# Designing a nanobody against a WcaF family acetyltransferase

The target is a WcaF family acetyltransferase from cyanobacteria (Cyanophyceae), associated with extracellular polysaccharide biosynthesis. The binding site spans short strands and adjoining loops, mixing polar and acidic side chains with a tyrosine ring.

Target sequence, possibly one domain of the protein: MRLDQYSLGSYTPGAPYWKQMLWYFVGSPLVQSYYLPFSGPKVWLLRRFGAQIGQGVRIKPGVRVKFPWRLTIGDYVWIGENAWLDNLAEITIESHVCISQDVYLCTGNHDWNHPSFALRTASIYIQQGSWLAARSVVGPGVTICLKLKQI

Starting nanobody (VHH, 122 residues): EVQLQASGGGFVQPGGSLRLSCAASGATSNIFAMGWFRQAPGKEREFVSAILARNPDIHYYADSVKGRFTISRDNSKNTVYLQMNSLRAEDTATYYCAWSTGGSRPEYYDYWGQGTQVTVSS

Here is the predicted structure of the unmutated complex.
């Protein structure tokens, strides 16, 4: 691992630089705020930055979203206090999912065996009816699902 | 409001192939998932396949069609395709395109397009 050789490779955040800066300095702090307890304004703001979010979504204080334009949430999803949606790649959360406090959804990792320490990303998918317990960590490319009796 | 237009049905011999298309128009940003269902005469409507709108790598198939049917999407045209290979007589049905607002499981598709007929016979 050579941090002086660090490279992003072909990775792109998927939005113009101005949108990334506006989200970083204004949008993300407002969504994280403990002084804004209501989910409605936070959901509206996430949608303005490109998130697809259904109805009845609840977002507790301290929730972090890396890139709203890579976030898809169904209906009646609850996102607990200080959950971290680190979506360098897509995060998709189906309806009726509960994400407890301090959950970390991590879509990125690095190739620590390579001198460039290159970023590796993979999407996270959370299927309907799932409950992620407090302080759970979900790594890149993981699918959380309920096993169906039949399809 | 979303409008769905299904097309591509027809007659084919057993072992043949068809490709169905479902074009979505209108308020397509509301679509969470799109799916295919089928109904043979005298039978209940059954799930065939589904694909997520913003995450098309996430897709599903009924067990009866796995390995033979492929669902895909054209991002530039808001169109979902169902490639049906190795068709059998039991695949004969009216095929319906449907969409959902927040789930991919068969019970969450509340909005339906008109069907297209697929007939597999020798």
């Amino acid at each position: 691992m050579r941090l002086d050789q660090y490279s992003l490779g072909s990775y792109t955040p998927g939005a113009p630089y101005w949108k990334q800066m506006l989200w970083y300095f204004v949008g993300s702090p407002l969504v994280q705020s403990y002084y804004l307890p209501f989910s409605g304004p936070k959901v509206w703001l996430l949608r303005r930055f490109g998130a697809q979010i259904g109805q009845g979504v609840r977002i507790k204080p301290g929730v972090r979203v890396k890139f709203p334009w890579r976030l898809t949430i169904g209906d009646y999803v609850w996102i607990g206090e200080n959950a971290w949606l680190d979506n360098l790649a897509e995060i998709t959360i189906e309806s009726h999912v509960c994400i407890s406090q301090d959950v970390y959804l991590c879509t990125g990792n690095h190739d620590w065996n390579h001198p460039s320490f290159a970023l590796r990303t993979a999407s996270i998918y959370i299927q309907q009816g799932s409950w992620l317990a407090a302080r759970s960590v979900v790594g890149p490319g993981v699918t959380i699902c309920l096993k169906l009796k039949q399809i | 409001e979303v409008q769905l237009q299904a097309s591509g049905g027809g007659f084919v011999q057993p072992g043949g192939s068809l490709r169905l298309s479902c074009a979505a128009s209108g308020a397509t940003s509301n679509i969470f998932a799109m799916g295919w269902f089928r109904q043979a005469p005298g039978k209940e409507r059954e799930f065939v396949s589904a694909i997520l709108a913003r995450n098309p790598d996430i897709h599903y198939y009924a067990d009866s069609v796995k390995g033979r049917f492929t669902i895909s999407r054209d991002n530039s045209k808001n169109t979902v395709y169902l490639q049906m290979n190795s068709l059998r007589a039991e695949d004969t049905a009216t095929y319906y395109c449907a969409w959902s607002t927040g789930g991919s499981r068969p019970e969450y598709y509340d909005y339906w397009g008109q069907g297209t007929q697929v007939t597999v016979s020798s």

Numbering runs sequentially along each chain, without an antibody scheme, and the nanobody's binding loops are called CDR1, CDR2 and CDR3. All structures and binding effects here come from computation, not from experiment. Each mutant is made from, and compared with, the working design, meaning the best one so far.

## S29D

Q: Binder S29, in CDR1, hydrogen-bonds through its backbone to target Q52. What does an acidic side chain do here?

A: Predicted binding is about the same, so S29 stays. D29 makes the same backbone bond, which probably depends little on which of these side chains is present.

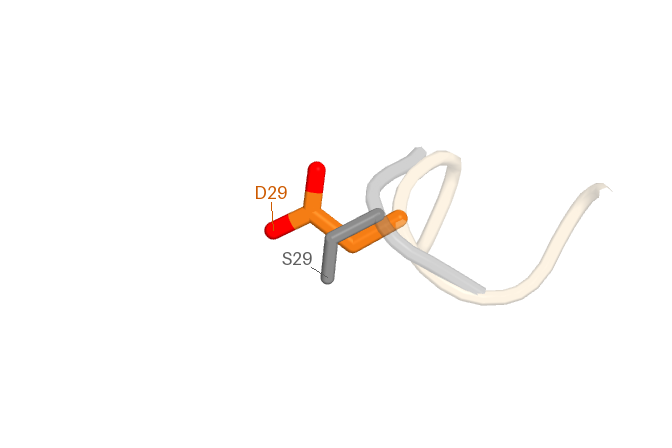
S29D, with no target residue near enough to draw; close-ups show the old side chain in gray, the new in orange and target residues in blue. Each close-up shows one of several predicted models, with close polar atoms joined by dashes; the text counts only contacts that most of the models share.

## I31H

Q: Binder I31, also in CDR1, makes another backbone hydrogen bond to target Q52. How does histidine fare in its place?

A: The mutant is predicted to bind more weakly and is dropped. It cannot be placed reliably on the target, so contacts offer no explanation. Perhaps a polar ring supports the loop's shape less well than a branched hydrocarbon.

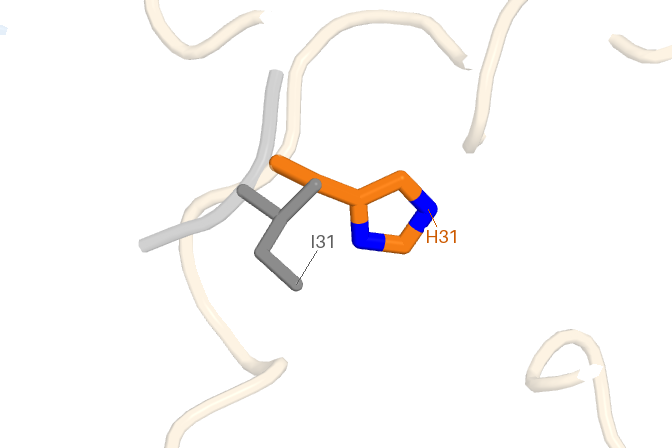
I31H, with no target residue near enough to draw.

## G103A

Q: Binder G103, in CDR3, only grazes target E94, S95 and Q128. What follows from adding a methyl group?

A: Predicted binding hardly moves, and glycine stays. A103 brushes E94 and S95, so the methyl seems to fit without adding a substantial contact.

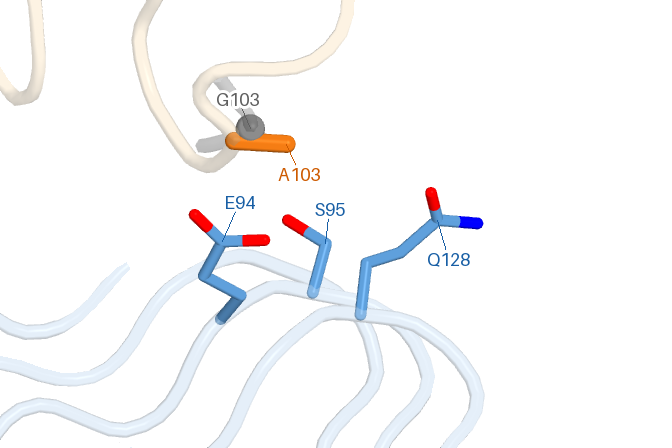
G103A beside target E94, S95 and Q128.

## I31T + R105I

Q: Binder I31 bonds through its backbone to target Q52, while R105 in CDR3 rests against target L148. What if the first becomes polar and the second hydrophobic?

A: This pair is predicted to bind more weakly, and neither substitution is kept. No dependable pose emerges. Threonine may remove useful hydrophobic character, or isoleucine may lack arginine's reach, but the two effects cannot be separated.

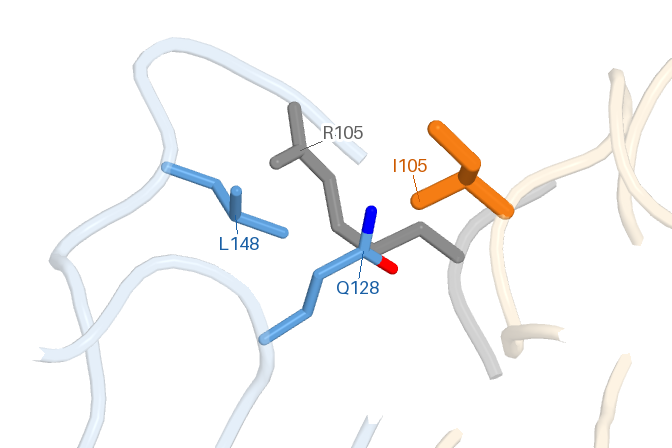
R105I, overlaid on the earlier design's pose, near target Q128 and L148.

## F32K

Q: Binder F32, in CDR1, lies against target T72, G74, T92 and E94. How does lysine compare, given the acid nearby?

A: Weaker binding is predicted, so F32 remains. The mutant's placement is too uncertain to read contacts from. A flexible, charged chain probably cannot replace a flat ring covering this patch, whatever attraction E94 offers.

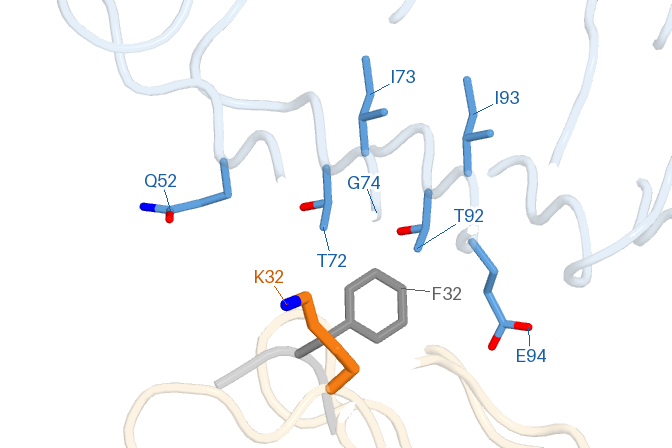
F32K among target Q52, T72, I73, G74, T92, I93 and E94.

## N30R

Q: Binder N30, in CDR1, makes only glancing contact with target Q52. What does a long, positive arginine change?

A: The mutant is predicted to bind more tightly and becomes the working design. R30 also just skims Q52, so direct contacts do not explain the gain.

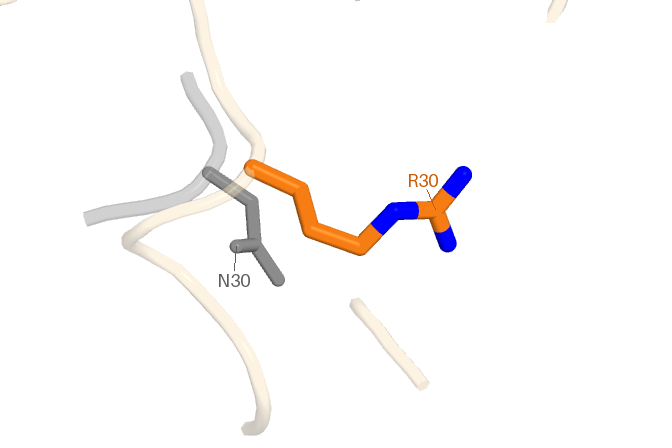
N30R, with no target residue near enough to draw.

## L52V + S104A

Q: Binder L52, in CDR2, leans on target Y125, and S104 in CDR3 hydrogen-bonds to target E94 and Y125. What happens when both side chains shrink?

A: Together they are predicted to bind much more tightly, and both join N30R in the working design. V52 still meets Y125, while A104 keeps a backbone bond to E94 but loses the hydroxyl's bonds. Binder F32 now reaches Y125, binder N55 bonds to target S123, and binder framework residue Y60 loses its bond to Y125.

Smaller side chains may let the loops settle closer around the target's tyrosine, though this mutant alone cannot divide the credit.

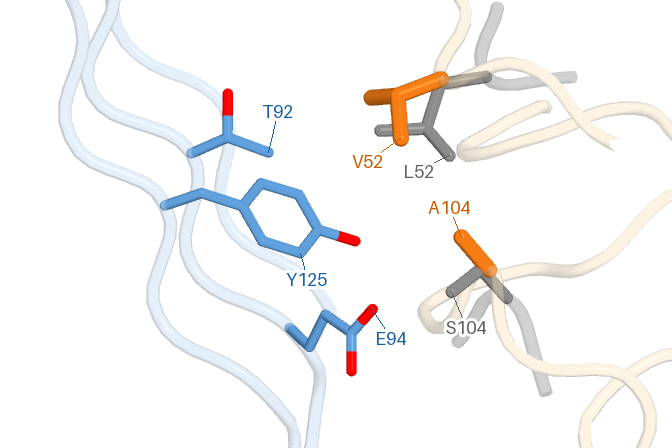
L52V + S104A beside target T92, E94 and Y125.

## N55Y

Q: Binder N55, in CDR2, now hydrogen-bonds to target S123. What comes of exchanging its amide for an aromatic ring?

A: The result is predicted to bind much more weakly, so N55 stays. Y55 touches S123 without the hydrogen bond, and binder F32 loses contact with target Y125. The ring's bulk may disturb the fit beyond its own position.

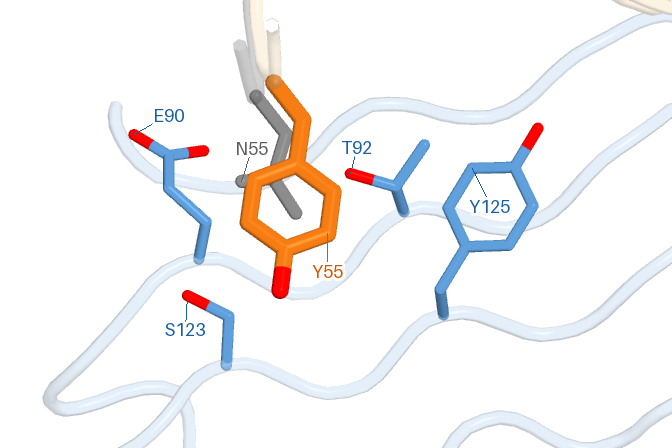
N55Y near target E90, T92, S123 and Y125.

## S29K + F32W

Q: In the working design, binder S29 scarcely contacts target Q52, while F32 covers target T72, G74, T92, I93, E94 and Y125. How do lysine and tryptophan fare at these positions?

A: Much weaker binding is predicted, and the pair is discarded. There is no trustworthy pose to inspect. Tryptophan may be too large for so enclosed a position, but K29 could also contribute.

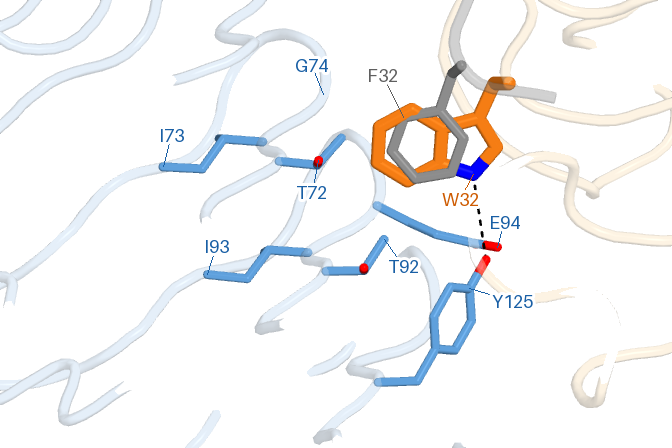
F32W among target T72, I73, G74, T92, I93, E94 and Y125.

## F32Y + A104P

Q: Binder F32 covers that same patch, and A104 makes a backbone hydrogen bond to target E94. What if the ring gains a hydroxyl and the alanine becomes proline?

A: This mutant is predicted to bind much more weakly and is set aside. Its position on the target is unresolved. The hydroxyl may crowd the patch, and proline has no backbone NH to donate to E94; either or both could be responsible.

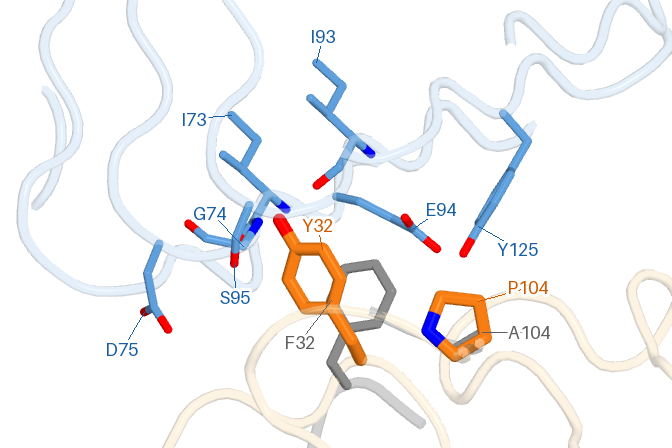
F32Y + A104P, overlaid on the earlier design's pose, near target I73, G74, D75, I93, E94, S95 and Y125.

## S29D + G103A

Q: Binder S29 lightly touches target Q52, and G103 lightly touches target E94. Each substitution made little predicted difference to the starting design, so what do they do together in the working design?

A: The combination is predicted to bind more tightly, and both are carried forward. D29 makes a backbone bond to Q52, A103 nestles against target E94 and Q128, and binder R54 gains a hydrogen bond to target T72.

The earlier substitutions may have shifted the fit so that the methyl finds a surface to rest on. Whether one substitution or both are needed is unknown.

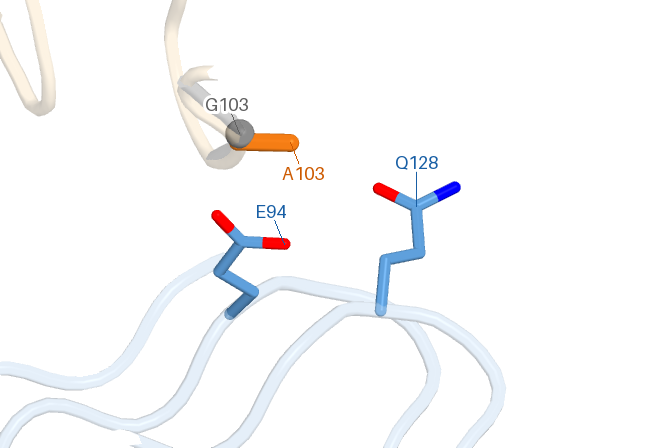
G103A beside target E94 and Q128.

## G102S + A104P

Q: Binder G102, in CDR3, hydrogen-bonds backbone to backbone with target S95, and A104 bonds to target E94. What do serine and proline do to this stretch?

A: They are predicted to bind much more weakly, and neither is kept. S102 retains the bonding to S95, but P104 touches E94 without a hydrogen bond, and binder N55 loses its bond to target S123. Binder R105 gains a salt bridge to E94 and binder Y108 a hydrogen bond to target Q128, apparently without compensating.

Proline's missing NH is a plausible cause, although A104P is never tested alone.

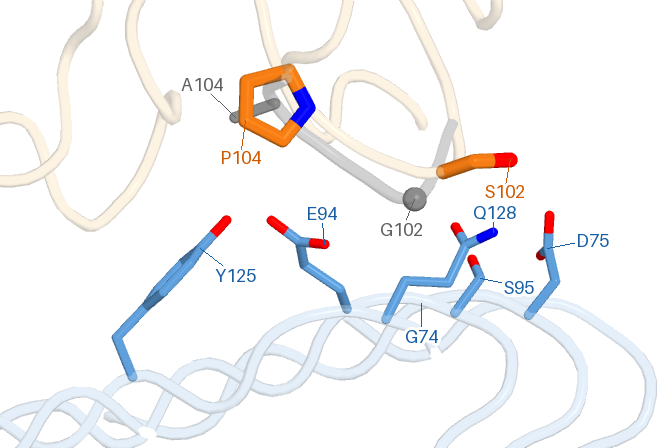
G102S + A104P near target G74, D75, E94, S95, Y125 and Q128.

## A104E

Q: Binder A104 holds target E94 through its backbone. What is the effect of a longer, acidic side chain?

A: Predicted binding is much weaker, so alanine stays. E104 hydrogen-bonds to target Q127, and binder Y108 to target Q128, but the new negative charge sits close to E94. The backbone bond to E94 disappears, as do binder A103's contact with E94 and binder N55's bond to target S123. Repulsion between the acids probably displaces the loop.

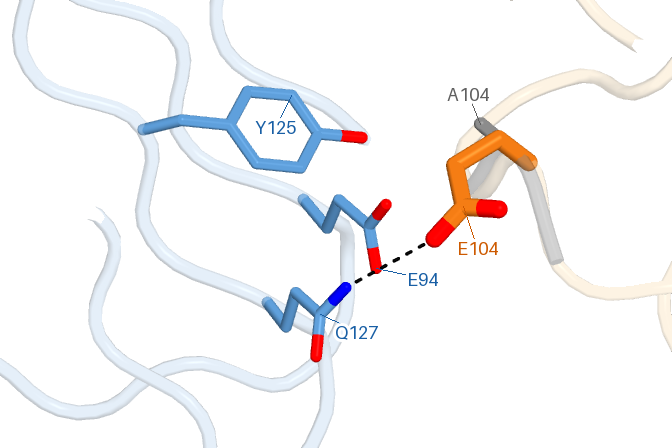
A104E near target E94, Y125 and Q127.

## I31V

Q: Binder I31 still makes its backbone bond to target Q52. How does valine, one carbon smaller, compare?

A: Predicted binding is essentially unchanged, and I31 is retained. V31 preserves the bond. Alongside the histidine result and the less conclusive threonine pair, this suggests that a branched hydrophobic side chain suits the position.

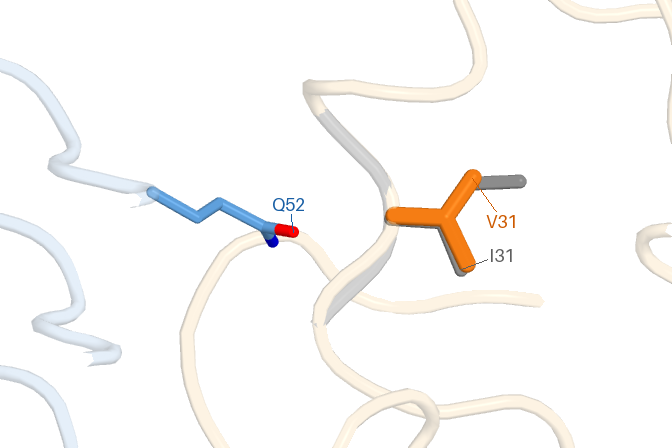
I31V beside target Q52.

## V52L

Q: Binder V52 sits against target Y125. What happens if the original leucine returns while A104 stays?

A: The reversion is predicted to bind more weakly, so valine remains. L52 touches target T92 as well as Y125, yet the wider contact does not help, perhaps because the longer chain holds the surfaces apart. This isolates a predicted benefit of valine in the working design.

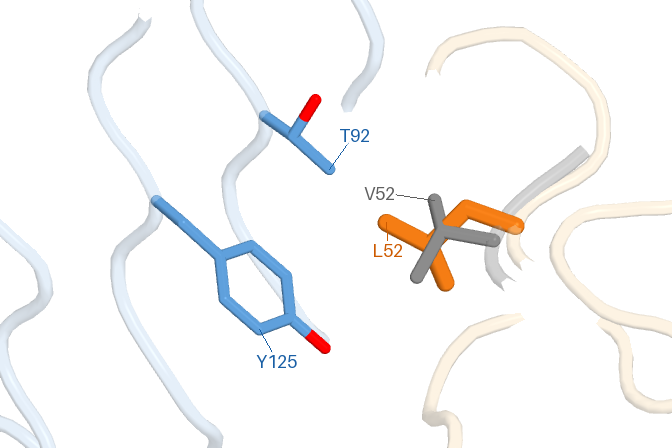
V52L beside target T92 and Y125.

## Y108F

Q: Binder Y108, in CDR3, rests against target Q128. What does removing its hydroxyl do?

A: Predicted binding stays about level, and Y108 is kept. F108 makes the same contact, so the ring appears sufficient here.

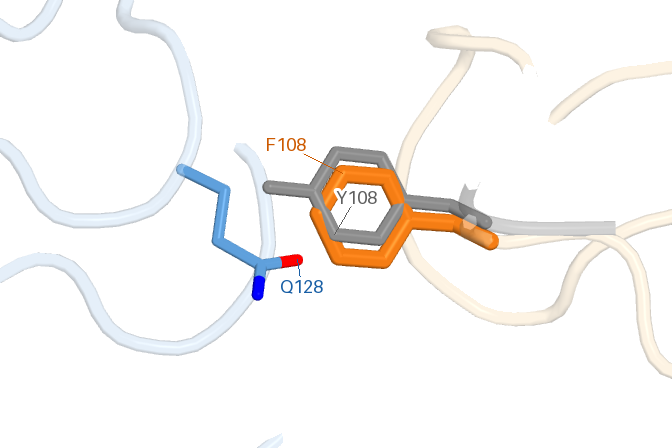
Y108F beside target Q128.

## The resulting design

The best design overall carries S29D + N30R + L52V + G103A + S104A. It is predicted to bind much more tightly than the starting nanobody, with moderate confidence in the modelled interface.

Final sequence: EVQLQASGGGFVQPGGSLRLSCAASGATDRIFAMGWFRQAPGKEREFVSAIVARNPDIHYYADSVKGRFTISRDNSKNTVYLQMNSLRAEDTATYYCAWSTGAARPEYYDYWGQGTQVTVSS

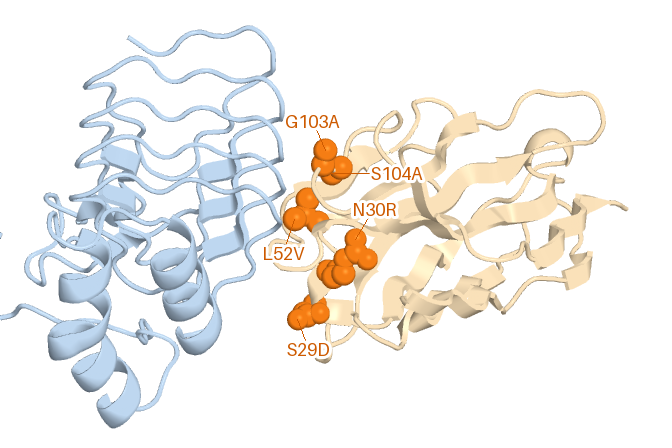
The whole final complex, with the target pale blue, the binder pale orange and side chains that differ from the start as orange spheres.

## What this target wants from a binder

The predictions favor close, compact packing around target T92, E94 and Y125. Phenylalanine at binder position 32 covers this patch, while valine at 52 and isoleucine at 58 flank Y125. Every mutant replacing F32 is predicted to bind more weakly, though only lysine is tested alone.

In CDR3, the predictions favor small residues: G102 bonds to target S95, A103 meets E94 and Q128, and A104 offers its backbone to E94. At binder position 108, either tyrosine or phenylalanine serves against Q128.

Polar contacts complete the modelled interface. Binder N55 bonds to target S123, and the backbones of binder D29 and I31 bond to target Q52, with valine also tolerated at 31. Binder R54 reaches target G50, W69 and T72, binder Y60 reaches Q127, and binder T101 reaches D75, though none of these binder residues is varied. Arginine is favored at binder position 30 for reasons the contacts leave open.

The predictions argue against histidine at binder position 31, lysine at 32, extra bulk at 52 or 55, and glutamate or probably proline at 104. New hydrogen bonds or salt bridges do not appear to make up for disturbing the fit around target E94, S123 and Y125.